Designing an antibody against a bacterial toxin

How does an antibody hold a surface that mixes acidic side chains, exposed backbone and hydrophobic patches? This site on a bacterial toxin presents all of these across helices, strands and loops, and any polar group the binder buries needs a partner to replace water.

Target: MLDFEEVINADFECSEEKNDWLKRTRRLSFEGAVRHIRQREILDADDHPNQERYPGQVMIVVNIENYAHLVPAVKTGSGYFLKTVIPSRKATRDYLR

Starting antibody Fv: VH: QVQLVQSGAEVKKPGSSVKVSCKASGGTFEKSYFIWVRQAPGQGLEWMGRISAKSGTTNYAQKFQGRVTITADKSTTTAYMELSSLRSEDTAVYYCARFEYGLLLPYFLDWGQGTLVTVSS VL: DIQMTQSPSTLSASVGDRVTITCRASQSISILLAWYQQKPGKAPKLLIYKASKLSSGVPSRFSGSGSGTEFTLTISSLQPDDFATYYCQQEFSIPYTFGQGTKLEIK

Computed backbone of the complex, before any changes:
Amino acid sequence: MLDFEEVINADFECSEEKNDWLKRTRRLSFEGAVRHIRQREILDADDHPNQERYPGQVMIVVNIENYAHLVPAVKTGSGYFLKTVIPSRKATRDYLR
Amino acid sequence: QVQLVQSGAEVKKPGSSVKVSCKASGGTFEKSYFIWVRQAPGQGLEWMGRISAKSGTTNYAQKFQGRVTITADKSTTTAYMELSSLRSEDTAVYYCARFEYGLLLPYFLDWGQGTLVTVSS
Amino acid sequence: DIQMTQSPSTLSASVGDRVTITCRASQSISILLAWYQQKPGKAPKLLIYKASKLSSGVPSRFSGSGSGTEFTLTISSLQPDDFATYYCQQEFSIPYTFGQGTKLEIK
């Protein structure tokens, strides 16, 4: 289990191309996810559950407007590189219902 | 039956140290966090610190920073908590707990039976 | 450190009563709150984690709710086995502080 205070205060990096895709396709953004993280709306944060497929990755679970979102990331020096933002029905049920 | 067995009660003098052991049986040691919590007589629960058995990473409550050392030994499946510079205020029952956790998984949490440490002159 | 304040400190109730215990955090902890039951001379027992999730083997008369800074533990119909001390604990920020406890006594 990650230190949530460390995650809240971390530096966040992302792909600009992926961020544009999130805005067009899912009406989401990394800056939106980061805003909710900094507002202490973390539901969970730990190693990615599938380490075989995603070795060394972590998963941040964040509440965005009463819906859980999965944020896979790779740890960097002082923070995280965010891979994507995924709305999750299962995580919403497991953490918010 | 408790799956965590702690070492027996101890009586210590002020200024000395105590090292409490917590032997785990069953489960997956490398997936566990070992947590130490104490409870002074008639008082509430106080979180002291934890260790990840996988990484060896420790986190301590600031109150105990510099006096507490938490370790884990894979080969014996045993966690330890050492508290130094003991004072009478450190008289308490010391509990270990084993926390197995994965993202999107239910919590699994076991407690040891507690170890009474009495600090008196 | 995040302070956890429980109320009431002591609660007297009868078997069959509906009991509510509250816990307030000094700052938002999202849903990262656990509830424990402790009987004299015994280790604490996890009842609820993540504010509302029932731990394995815990009777369904126990329920938890809340998010942010205010949380409740509810026992829908009190049983003799439920007379104990109850603690909340936040799991957001190290140190993972406990509330001061609520002693539930038989009336």

Binder residues are marked HC (heavy chain) or LC (light chain), and unmarked residues are the target's. Numbering is sequential along each chain. Every structure and binding outcome here is computed, and nothing was measured. Each trial edits the baseline, the best design so far.

Problem 1. What follows from HC L104V + LC S30R, in CDR-H3 and CDR-L1?

Solution. Predicted binding is greatly reduced. HC L104 lies against helical A91 and Y95, and LC S30 hydrogen-bonds to the I42 backbone. The variant has no reliable pose. Valine may fall short of the helix, or arginine may crowd the loop.

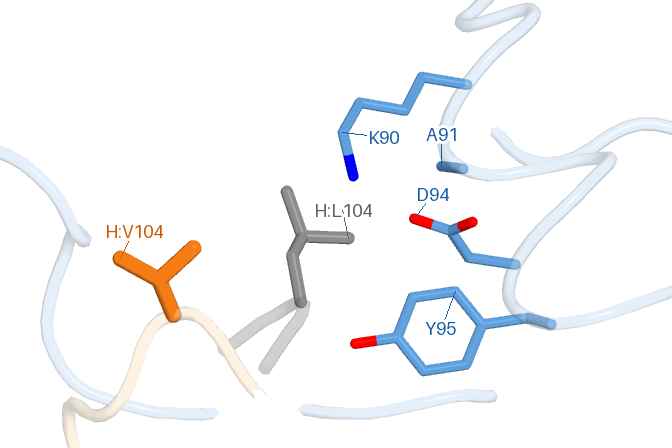
HC L104V overlaid on the baseline pose near K90, A91, D94 and Y95, with the old side chain gray, the new one orange and target residues blue. Only one of the repeated predictions is pictured each time, with dashes for its possible hydrogen bonds; some don't hold up in repeat predictions, and the text doesn't count them.

Problem 2. How does HC K54P + LC F92Y, in CDR-H2 and CDR-L3, compare?

Solution. It is a much poorer predicted binder. LC Y92 still meets F4, I8 and R40, while HC P54 gives up a faint touch on D47 and HC L103 loses V61. These small shifts hardly explain the drop, though a buried hydroxyl or a proline-strained loop might.

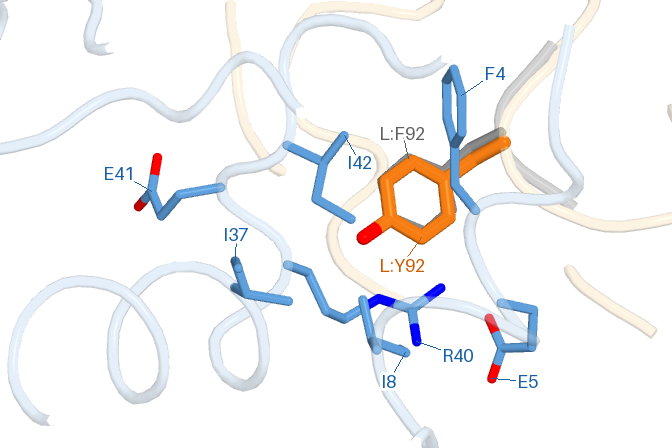
LC F92Y beside F4, I8 and R40.

Problem 3. What happens when LC S30D + LC S93R adds opposite charges?

Solution. The variant is far less likely to bind, by the model. The serines hydrogen-bond to the I42 backbone and to E5, and their replacements yield no dependable pose. Arginine looks like a natural partner for E5, but complementary charge does not guarantee a fit.

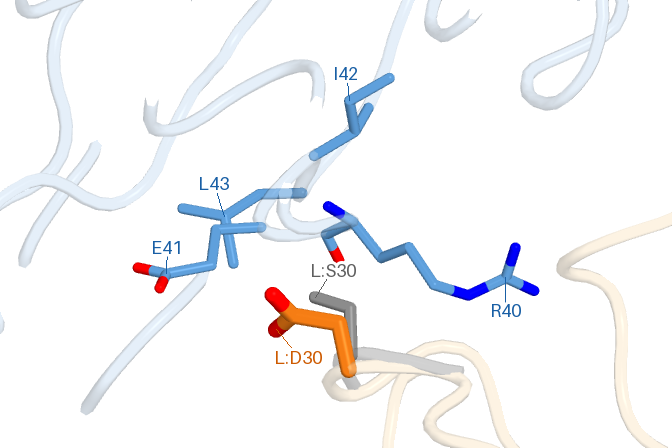
LC S30D overlaid on the baseline pose near E41 and I42.

Problem 4. What do the aromatic rings of LC S30W + LC K53Y do?

Solution. They are expected to hurt badly. LC K53, in CDR-L2, hydrogen-bonds to the backbone of R93, D94 and R97, around a helix end where a positive charge is generally welcome. Tyrosine lacks that charge, and tryptophan may be too bulky beside I42. The model finds no convincing pose.

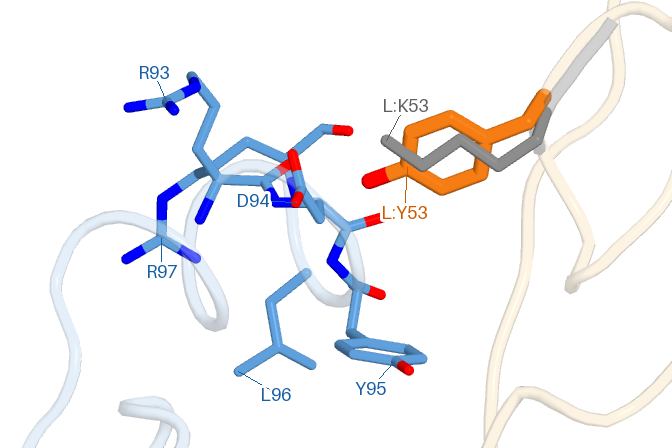
LC K53Y overlaid on the baseline pose near R93, D94 and R97.

Problem 5. Where does HC L103G + LC L32P, in CDR-H3 and CDR-L1, leave us?

Solution. Predicted binding is essentially unchanged, and the baseline stays. HC L103 covers D44, D46, P49, M59 and V61, whereas glycine only grazes that area. HC L104 picks up D44 and M59, perhaps compensating, and LC P32 keeps the contact with F4.

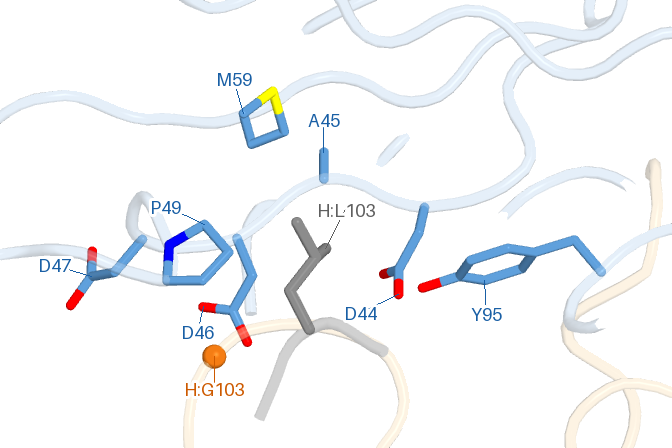
HC L103G beside D44, D46, P49 and M59.

Problem 6. What is the effect of LC S28I + LC S93P, in CDR-L1 and CDR-L3?

Solution. The design is predicted to bind far more weakly. The new residues still touch R40 and E5, respectively, but the hydrogen bonds to both disappear, as does the one from HC Y101 to D44. Nonpolar contact seems a poor substitute here, even with a new bond from the HC G102 backbone to D46.

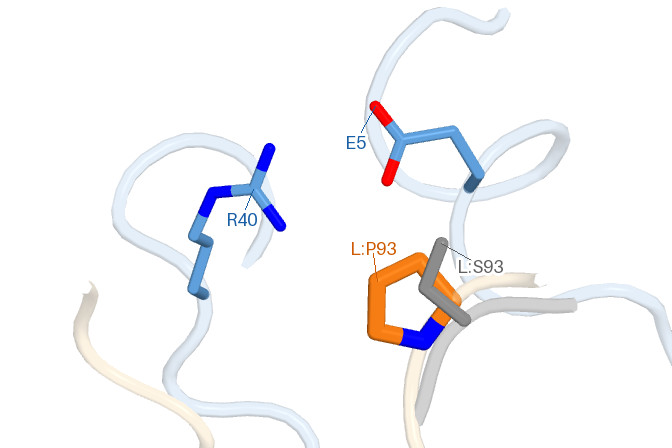
LC S93P beside E5 and R40.

Problem 7. How does HC Y33M + LC I31Y, in each chain's CDR1, fare?

Solution. Predicted binding falls sharply. HC Y33 hydrogen-bonds to the M1 backbone, and LC I31 nestles against L43 and Y95. With no trustworthy pose, we can only suspect that methionine poorly replaces the ring or that the new tyrosine overfills its space.

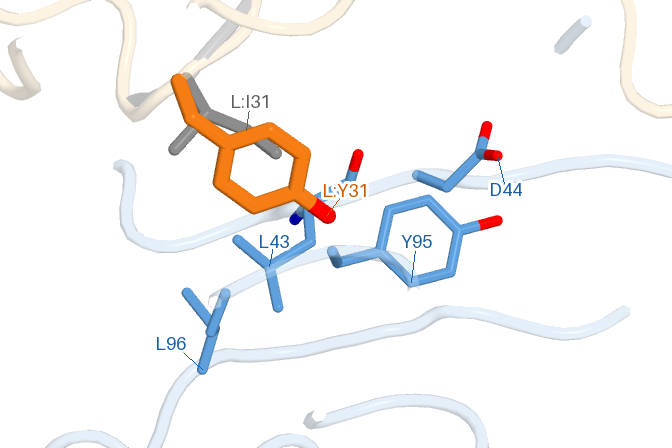
LC I31Y overlaid on the baseline pose near L43 and Y95.

Problem 8. What comes of the isomer swaps HC L103I + LC I94L?

Solution. Predicted binding is improved, and both edits enter the baseline. HC I103 keeps leucine's contacts and adds A45, while LC L94 brushes D3 as before. HC L104 gains D94, and LC L32 gains L43. A slightly different seating may spread the packing, though neither edit is tested alone.

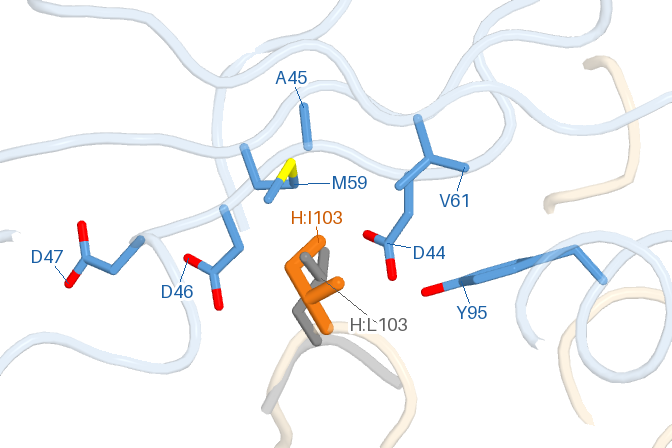
HC L103I beside D44, A45, D46, M59 and V61.

Problem 9. What does HC Y101H + LC S28G, in CDR-H3 and CDR-L1, bring?

Solution. This is a better predicted binder, and both edits carry forward. In the current baseline, HC Y101 hydrogen-bonds to the M1 backbone. Histidine bonds instead to D44 and D46 while still lying against M1, plausibly a better match for these carboxylates. LC G28 retains the backbone bond to R40, and HC L104 reaches K90.

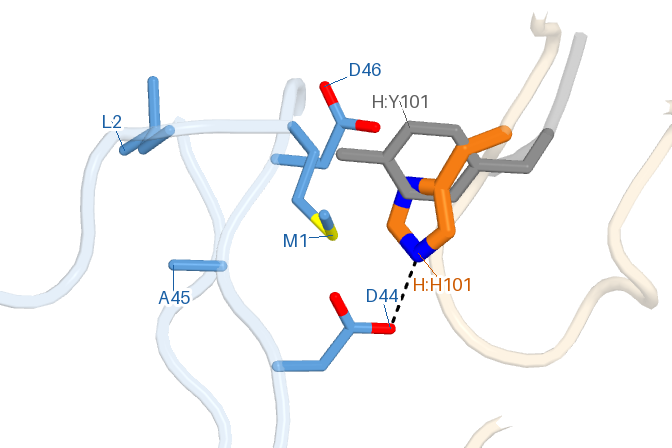
HC Y101H beside M1, D44 and D46.

Problem 10. What if LC S30G + LC Y96F removes a hydroxyl from both CDR-L1 and CDR-L3?

Solution. Predicted binding is reduced. Glycine loses serine's bond to the I42 backbone, and phenylalanine loses a light touch on M1 and L2. LC K53 also releases R97, although HC R50 gains a bond to M1. Since glycine adds no bulk, the serine hydroxyl itself may matter.

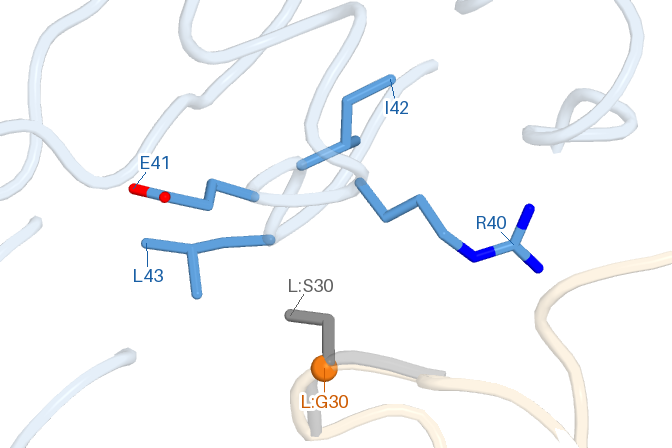
LC S30G beside E41 and I42.

Problem 11. What should we expect from HC Y33K + LC S93W?

Solution. The model makes binding much less likely. The baseline residues meet the M1 backbone and E5, and the variant settles into no credible pose. Lysine might be repelled by the target's amino terminus, or tryptophan might not fit beside the E5 helix.

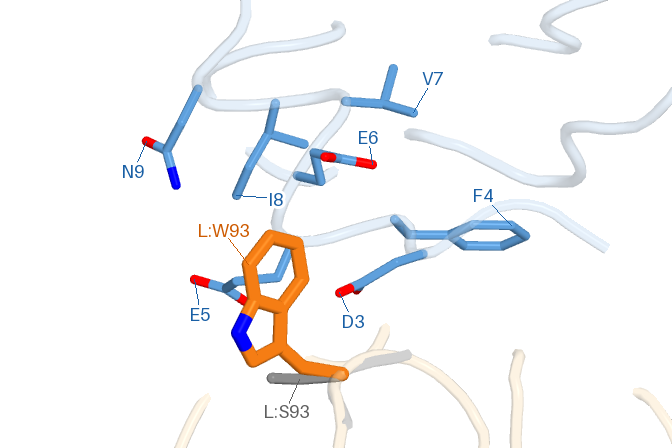
LC S93W overlaid on the baseline pose near D3, F4 and E5.

Problem 12. How does the model judge LC L32V + LC F92Q?

Solution. It is a far poorer predicted binder. Both positions keep F4, but valine loses L43 and glutamine loses I8 and R40. The LC G28 bond to R40 also goes. Because proline was tolerated at LC 32, the lost ring is the likelier cause, though unproven.

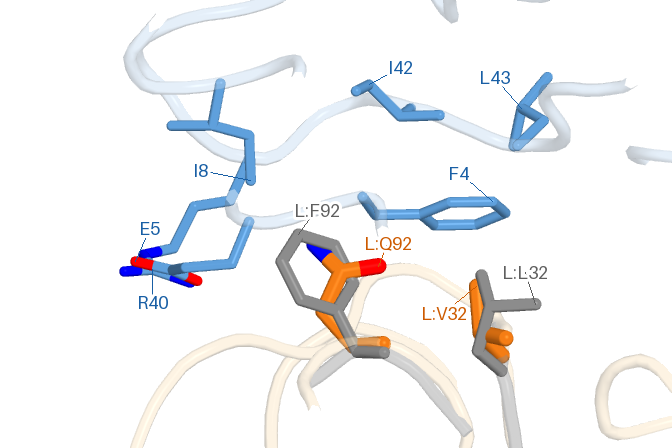
LC F92Q + LC L32V beside F4, I8, R40 and L43.

Problem 13. What results from HC F29L + LC G28S, which restores a starting serine?

Solution. Predicted binding stays about level, and neither edit is kept. HC 29 has no lasting target contact either way. LC S28 keeps the backbone bond to R40 and adds packing, while the HC Y33 bond to M1 and the HC K54 salt bridge to D47 lapse. This hints that histidine mattered more than glycine in trial 9.

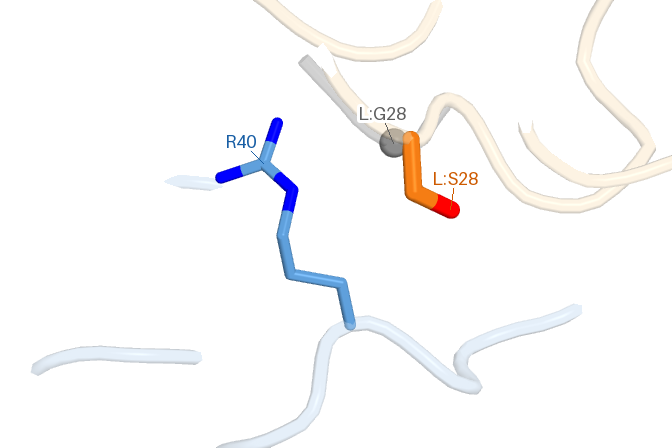
LC G28S beside R40.

Problem 14. What does HC L104D + LC S93G do?

Solution. The pair is expected to hurt severely. HC L104 rests on K90, A91, D94 and Y95, but aspartate holds none of them. LC G93 leaves E5 and skims G77 as the antibody takes a different pose. Burying a carboxylate near D94 is probably costly.

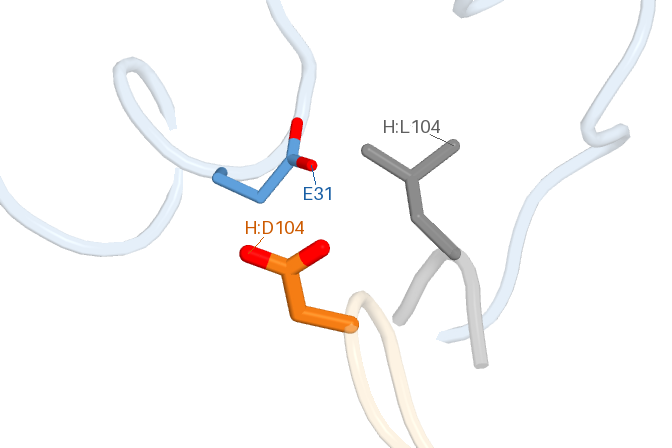
HC L104D with the baseline overlaid on the variant's pose, showing E31.

Problem 15. How does HC Y33F + LC E91V, in CDR-H1 and CDR-L3, perform?

Solution. It is predicted to bind much more weakly, and no firm pose emerges. Phenylalanine cannot make tyrosine's bond to M1, and valine removes a negative charge near that residue. The bond lapsed harmlessly in trial 13, so its loss alone is a doubtful explanation.

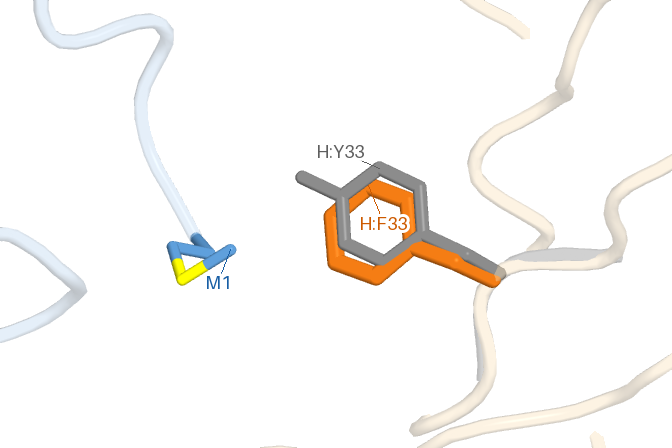
HC Y33F overlaid on the baseline pose near M1.

Problem 16. What happens with HC Y33P + LC F92G?

Solution. Predicted binding is heavily reduced. Proline loses M1, and glycine only skims F4, E5 and R40, abandoning I8. LC G28 loses its bond to R40, and LC K50 comes off Y95. Removing the phenyl ring probably leaves a hollow, and proline may distort CDR-H1.

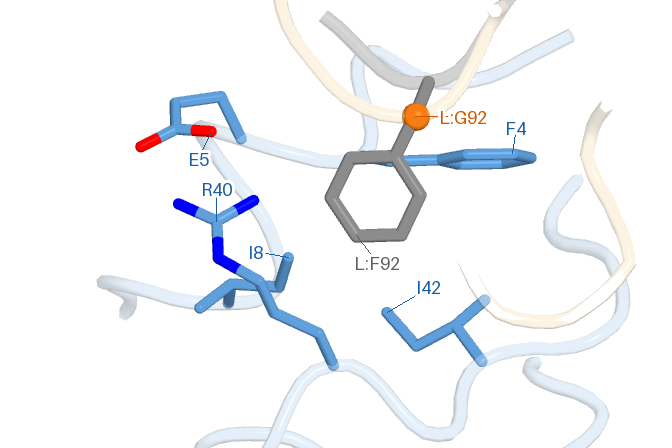
LC F92G beside F4, I8 and R40.

Problem 17. What do the neighboring CDR-H3 edits HC H101R + HC G102P achieve?

Solution. Binding becomes far less likely, by the model. Arginine forms a salt bridge with D44 but loses histidine's hold on D46. Proline loses glycine's slight contact with both, and HC L104 slips off K90 and D94. The new bridge apparently cannot offset what may be a reshaped loop.

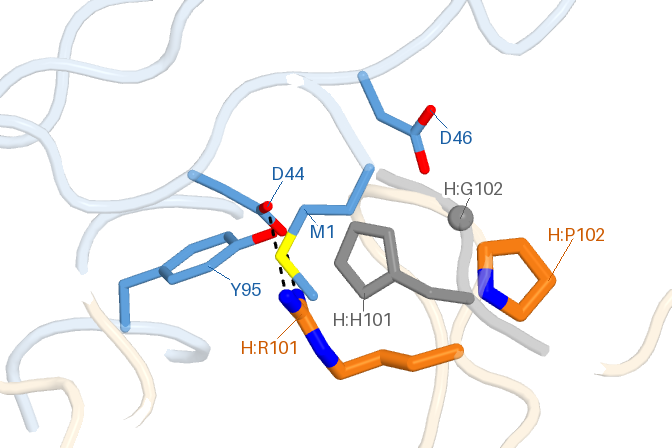
HC H101R + HC G102P beside M1, D44, D46 and Y95.

Problem 18. What is the result of HC S32V + LC Y96H, in CDR-H1 and CDR-L3?

Solution. The design is predicted to bind more tightly, and both edits are kept. HC 32 makes no stable target contact before or after, and LC H96 merely brushes M1. HC R50 takes over the M1 backbone bond from HC Y33, and LC E91 settles against M1. Any benefit seems indirect, through rearrangement around the target's terminus.

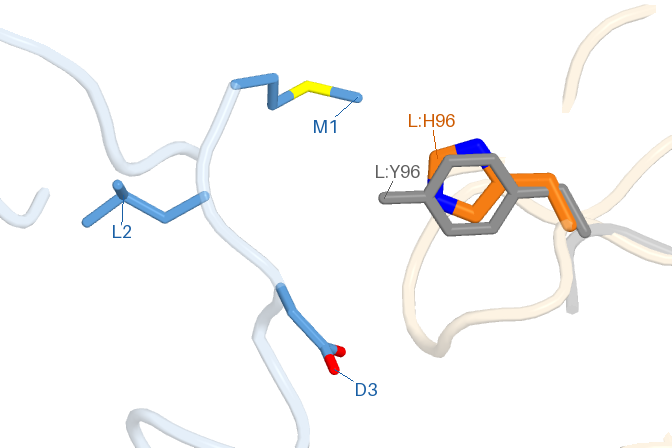
LC Y96H beside M1, L2 and D3.

This is the best design overall, a far better predicted binder than the start, with a confidently modelled interface. It carries HC S32V + HC Y101H + HC L103I and LC S28G + LC I94L + LC Y96H.

Final design: VH: QVQLVQSGAEVKKPGSSVKVSCKASGGTFEKVYFIWVRQAPGQGLEWMGRISAKSGTTNYAQKFQGRVTITADKSTTTAYMELSSLRSEDTAVYYCARFEHGILLPYFLDWGQGTLVTVSS VL: DIQMTQSPSTLSASVGDRVTITCRASQGISILLAWYQQKPGKAPKLLIYKASKLSSGVPSRFSGSGSGTEFTLTISSLQPDDFATYYCQQEFSLPHTFGQGTKLEIK

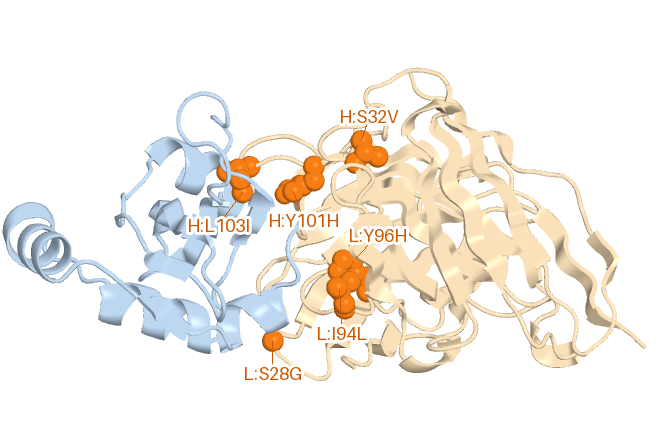
The final complex, with the target pale blue, the binder pale orange and side chains changed from the start as orange spheres.

What, then, does this target want? Since edits came in pairs, each preference is an inference. The predictions favor shaped hydrophobic side chains: leucine at HC 104 against A91 and Y95, phenylalanine at LC 92 against F4 and I8, and isoleucine at LC 31 against L43 and Y95. Isoleucine at HC 103 covers the strands and leucine at LC 32 meets F4, though both positions appear more forgiving.

For polar contacts, they favor histidine at HC 101 near D44 and D46, lysine at LC 50 for D44 and at LC 53 for the helix end, and serine at LC 30 and LC 93. LC 28 bonds to R40 through its backbone and accepts glycine or serine. Around M1, they favor HC R50, HC F99, LC E91 and LC H96, along with HC Y33, whose every replacement accompanied a large predicted loss even though its hydrogen bond seems dispensable.

The predictions argue against bulk or charge at LC 30 and LC 93, a shorter or acidic residue at HC 104, polar or tiny residues at LC 92, and arginine with proline at HC 101 and HC 102. On this acidic surface, they favor a close fit over added positive charge.